The target is the Veg protein from Actinomycetota.

Target sequence: MKVNVLQRIREDLKECLGEKLKVRANKGRKVVVENMAVLEETYPHVFVVRVDAKTAPGQRISYSYTDIITKTVELSKPDSEEDMFVWLSS

Starting nanobody, numbered sequentially along its chain: QVQLQESGGGLVQAGGSLRLSCAASGYSVSTNLNGWYRQAPGKEREFVAAIDSGGRTYYADSVKGRFTISRDNAKNTVYLQMNSLKPEDTAVYYCAAYVEEGDLYLYWGQGTQVTVSS

All structures and binding outcomes here are computed predictions, not measurements.

Y98H, in the nanobody's CDR3, leaves predicted binding about equal to that of the starting design: true or false? False; the variant is predicted to bind far worse. Y98 rests against the target's V5 and I69, whereas the histidine variant has no reliable bound structure. A smaller, more polar ring probably covers these hydrophobic residues poorly.

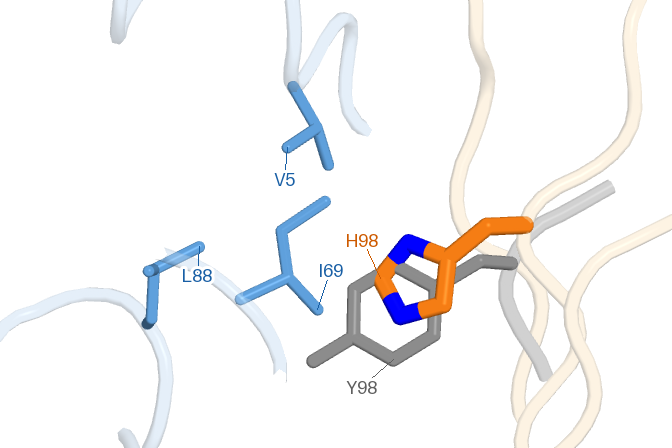
Y98H beside target V5, I69 and L88, with the old side chain gray, the new one orange and target residues blue. Only one of the repeated predictions is pictured each time, with dashes for its possible hydrogen bonds; the discussion ignores those that don't recur across predictions.

Would a larger ring at the same position, Y98W, boost affinity? No, predicted affinity goes down. The model cannot place this variant with confidence, so the cause is uncertain, but tryptophan may be too bulky for the space tyrosine fills by target V5 and I69. Y98 stays.

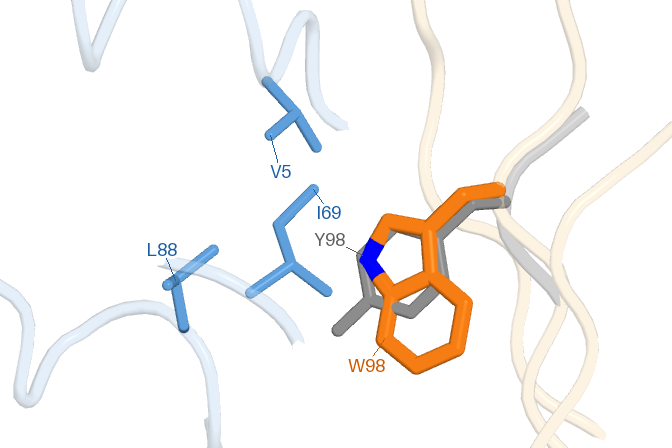
Y98W with target V5, I69 and L88.

Is the CDR3 variant Y107E a poorer binder than the starting design? No, it is predicted to be equivalent. Tyrosine lies against the target's K2, and glutamate keeps that contact while adding a salt bridge. The charge pairing may simply make up for the lost ring, and the substitution is not kept.

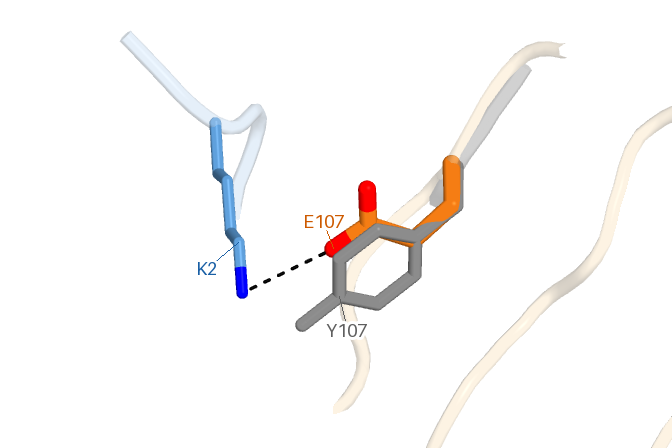
Y107E with target K2.

If Y105R went into CDR3, would the complex be more or less stable? Less stable, by prediction. Y105 lies along target K2, V3 and N4 and hydrogen-bonds to N4, while the arginine variant has no dependable placement. Losing the ring and bringing a positive charge near K2 could both contribute.

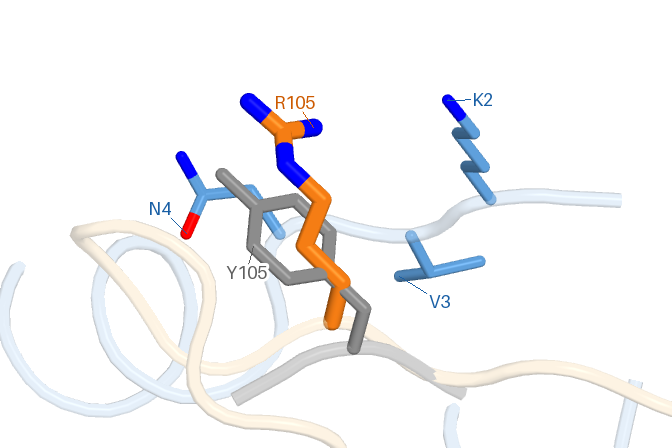
Y105R alongside target K2, V3 and N4.

Which is predicted to bind more tightly, the CDR1 variant L33S or the starting design? The starting design, by a wide margin. L33 touches the target's I69 and T70, and with serine the binding arrangement becomes uncertain. A short polar side chain is probably a poor substitute for that hydrophobic contact.

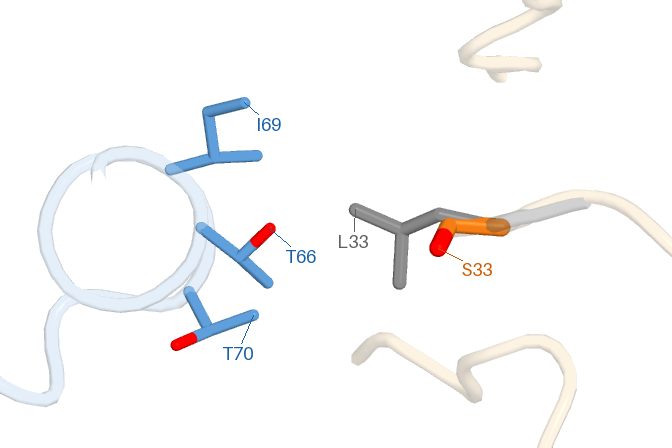
L33S overlaid on the earlier design's pose, with target T66, I69 and T70.

Would L104T, in CDR3, bind less well than the starting design? Yes, it is expected to. L104 makes a backbone-to-backbone hydrogen bond with target V5 and nestles against V5 and L6. The threonine variant yields no trustworthy complex, which suggests that this nonpolar patch prefers leucine's longer, oilier side chain.

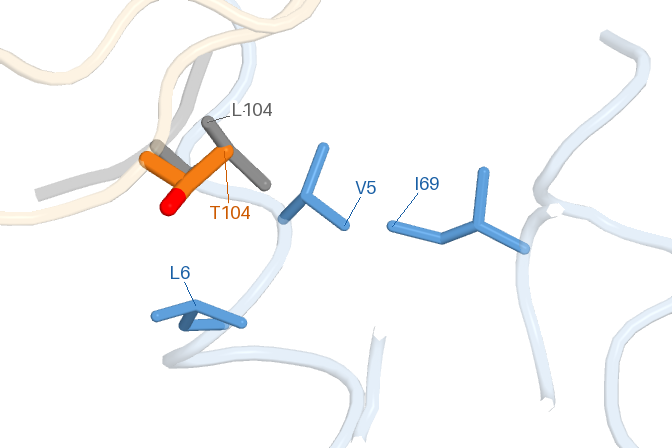
L104T near target V5, L6 and I69.

The CDR1 variant L33I and the starting design bind about equally: true or false? False; the variant is predicted to bind better and becomes the best design so far. Where leucine presses against target I69 and T70, isoleucine only grazes T66. The side chain remains hydrophobic and the same size, but these contacts do not explain the gain.

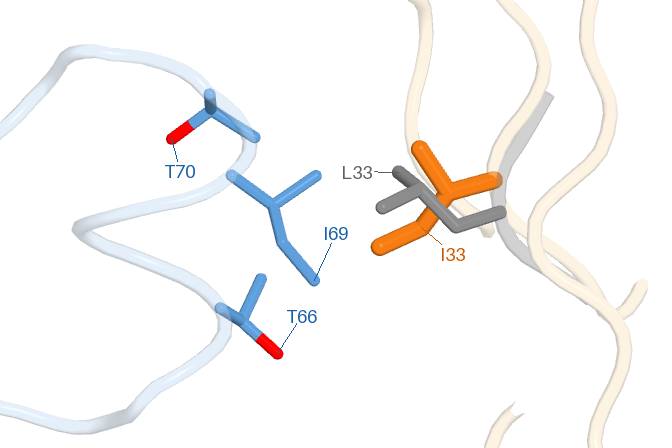
L33I with target T66, I69 and T70.

Would adding L106F in CDR3 raise affinity over the best design so far? No, predicted affinity drops sharply. L106 pairs with target V3 through a backbone hydrogen bond, and the phenylalanine variant cannot be reliably positioned. Since that bond needs no particular side chain, the rigid ring may be crowding its surroundings.

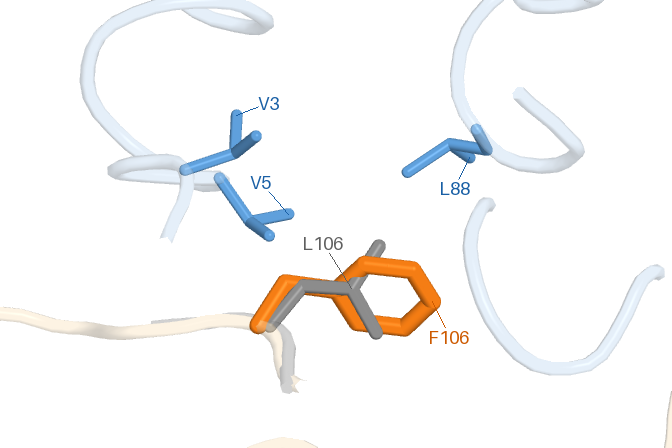
L106F overlaid on the earlier design's pose, with target V3, V5 and L88.

Is I33V a poorer binder than the best design so far? Yes, it is predicted to be poorer. Isoleucine's light touch on target T66 gives way to no lasting contact at all. Valine, one carbon smaller, seems to lack the reach needed from CDR1, so I33 stays.

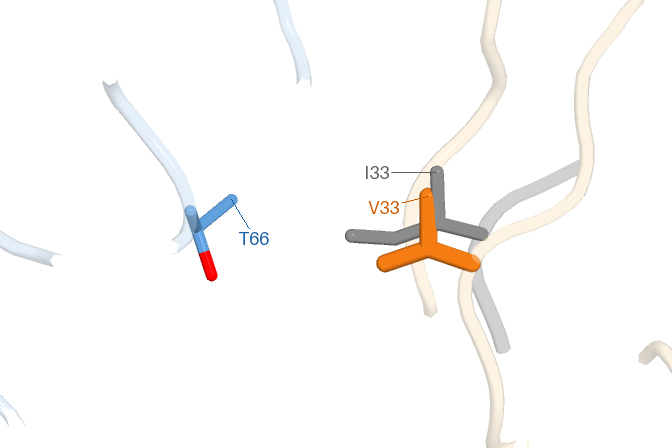
I33V beside target T66.

If Y107E went into the design that now carries I33, would the complex be more or less stable? About equally stable in the model. Once again glutamate preserves tyrosine's contact with target K2 and forms a salt bridge to it. An added salt bridge need not bring a net gain, and Y107 is retained.

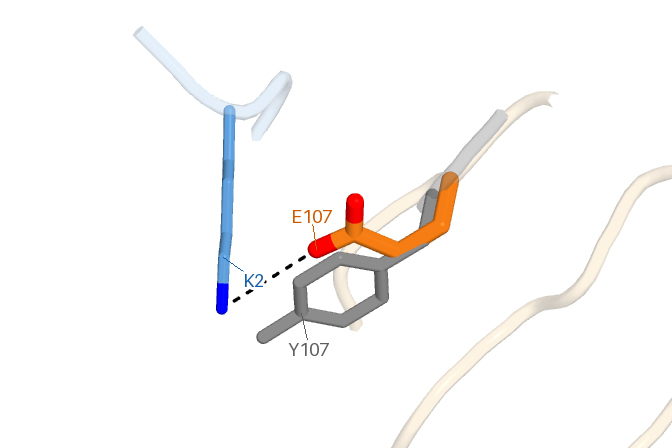
Y107E next to target K2.

Between Y105W and the best design so far, which binds more tightly? The prediction favors the best design so far. Here Y105 contacts target K2 and N4, and tryptophan touches V3 as well. The wider contact does not account for the loss, though this CDR3 position may suit tyrosine's particular shape.

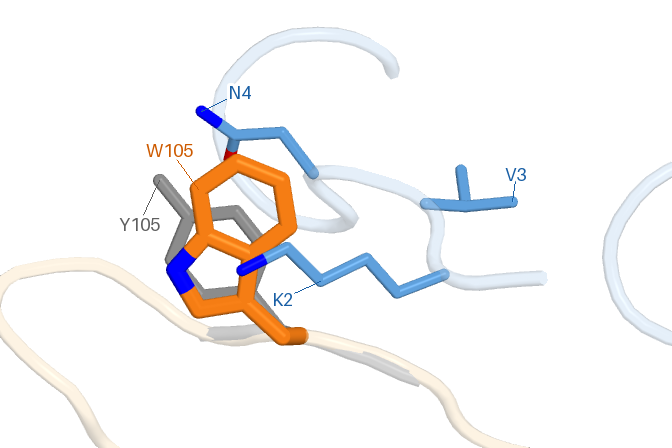
Y105W with target K2, V3 and N4.

Would the CDR3 variant E101L bind less well than the best design so far? Yes, its computed binding is weaker. E101 forms a salt bridge with the target's K2, whereas leucine finds no consistent partner. Removing the negative charge that complements this lysine is the likely cost.

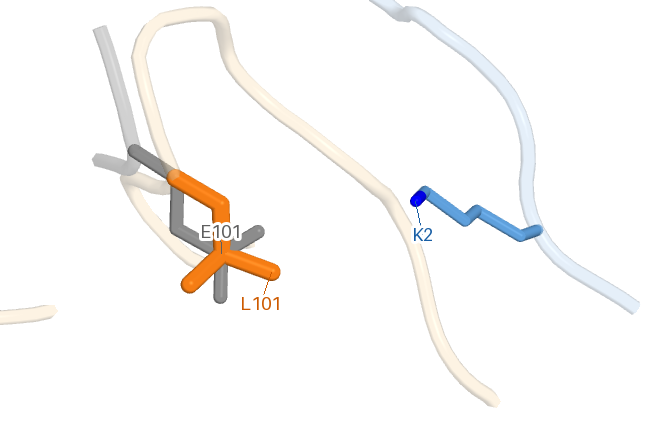
E101L near target K2.

L104F binds about as well as the best design so far: true or false? False; it is predicted to bind much worse. Leucine's backbone bond to target V5 and its fit against V5 and L6 give way to an uncertain complex. Hydrophobicity alone appears insufficient at this CDR3 site, where an aromatic ring may be too large.

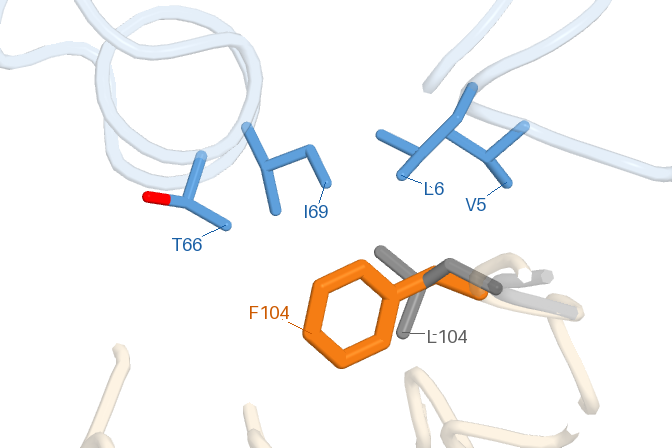
L104F among target V5, L6, T66 and I69.

Would the smaller substitution L104V boost affinity? No, modelled affinity falls below that of the best design so far. Valine keeps the backbone bond to target V5 and the contact with L6, but no longer packs against V5. Together with threonine and phenylalanine, this suggests that leucine has a suitable length and shape, and L104 stays.

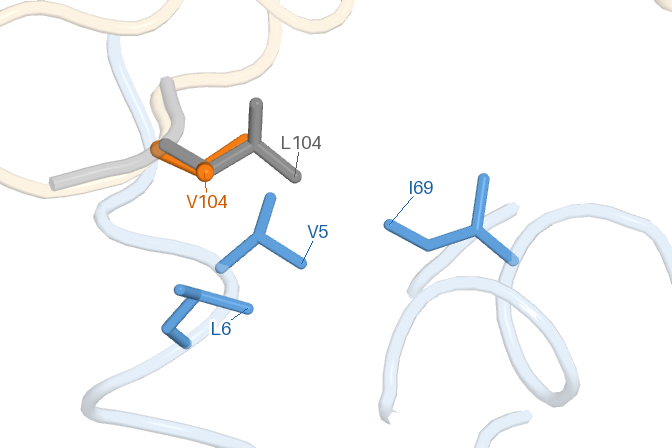
L104V with target V5, L6 and I69.

Is Y58S, in CDR2, a poorer binder than the best design so far? No, it is predicted to be a better one, and it is carried forward with I33. Tyrosine leans on target T70, while serine hydrogen-bonds to that residue's backbone. Elsewhere, binder I33 now meets target I69, binder A50 meets target T70, and binder Y107 hydrogen-bonds to target K2. The small polar side chain may let the two surfaces settle closer together.

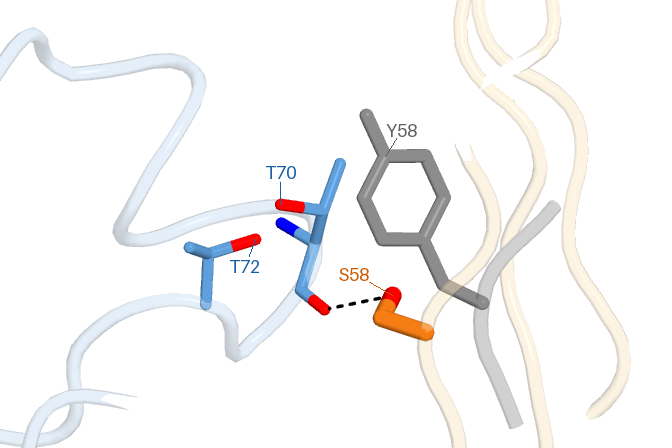
Y58S beside target T70 and T72.

If D103K went into CDR3, would the complex be more or less stable? More stable, by prediction, so K103 joins I33 and S58 in the best design so far. Aspartate touches and hydrogen-bonds to target N4; lysine keeps only the touch, and the backbone bond between binder L106 and target V3 also disappears. The starting design's salt bridge from D103 to target R10 is already absent before this substitution. The contacts leave the improvement unexplained.

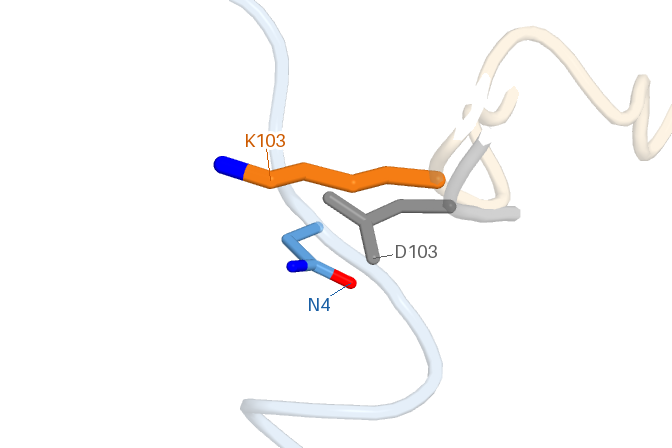
D103K with target N4.

Which is expected to bind more tightly, Y107S or the best design so far? The best design so far, by a large margin. Y107 lies against target K2 and hydrogen-bonds to it, but serine holds no persistent contact. Binder R45 also loses a hydrogen bond to the backbone of target S89, and binder L104 loses its packing against target V5. Given that glutamate is tolerated in earlier designs, this position probably needs a side chain long enough to engage K2.

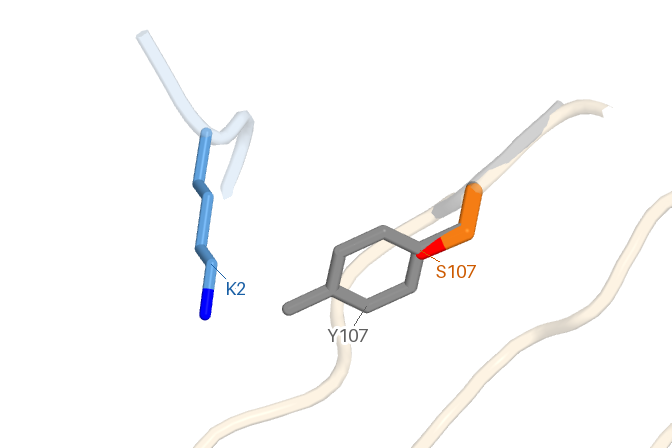
Y107S beside target K2.

Would L106M bind less well than the best design so far? No, it is predicted to bind about as well. L106 now only brushes target V3, V5 and L88. Methionine sits more firmly against L88, but binder Y98 loses contact with target V5, so the effects may cancel. The substitution is not kept.

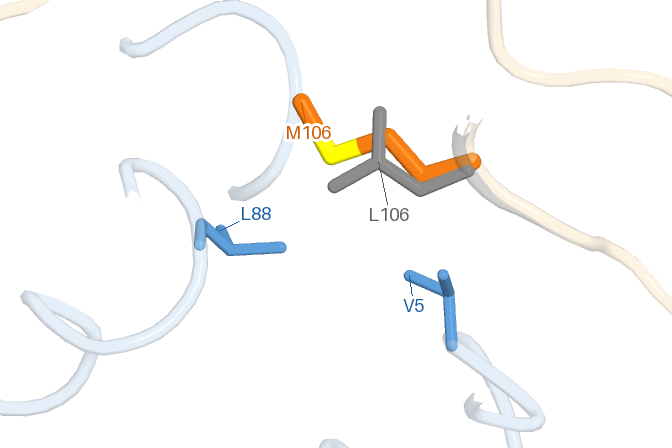
L106M near target V5 and L88.

Which design comes out best overall? The one carrying L33I, Y58S and D103K, which has a confidently modelled interface and is predicted to bind far better than the starting nanobody.

Final sequence: QVQLQESGGGLVQAGGSLRLSCAASGYSVSTNINGWYRQAPGKEREFVAAIDSGGRTSYADSVKGRFTISRDNAKNTVYLQMNSLKPEDTAVYYCAAYVEEGKLYLYWGQGTQVTVSS

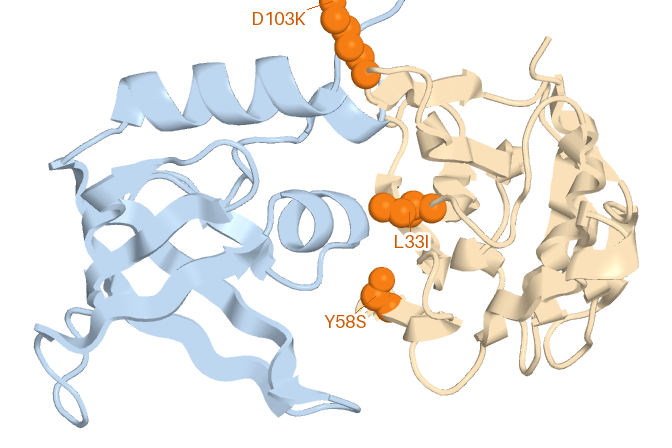
The whole final complex, with the target pale blue, the binder pale orange and the side chains changed by L33I, Y58S and D103K as orange spheres.

What does this target want from a binder? The predictions favor a CDR3 fitted to the target's N-terminal stretch from K2 to L6. On the binder, that means tyrosine at 98 and leucine at 104 for the hydrophobic surface around target V5, and tyrosine at 105 along target K2 to N4. Target K2 is best served by an acidic residue at binder position 101 and a long partner at 107, either tyrosine or, in the designs where it is tried, glutamate. Lysine is favored over aspartate at 103, and 106 accepts leucine or methionine.

Around target T66, I69 and T70, the predictions favor isoleucine at binder position 33 and a small hydrogen-bonding serine at 58. The binder's framework also takes part, with F47 against target T70 and K71, and Y37, R45 and W108 against target S89, although no variant tests these positions. The predictions disfavor shortening binder residues 33 or 104, placing serine at 107, putting phenylalanine at 104 or 106, making 101 hydrophobic, and exchanging the tyrosines at 98 and 105, even for tryptophan.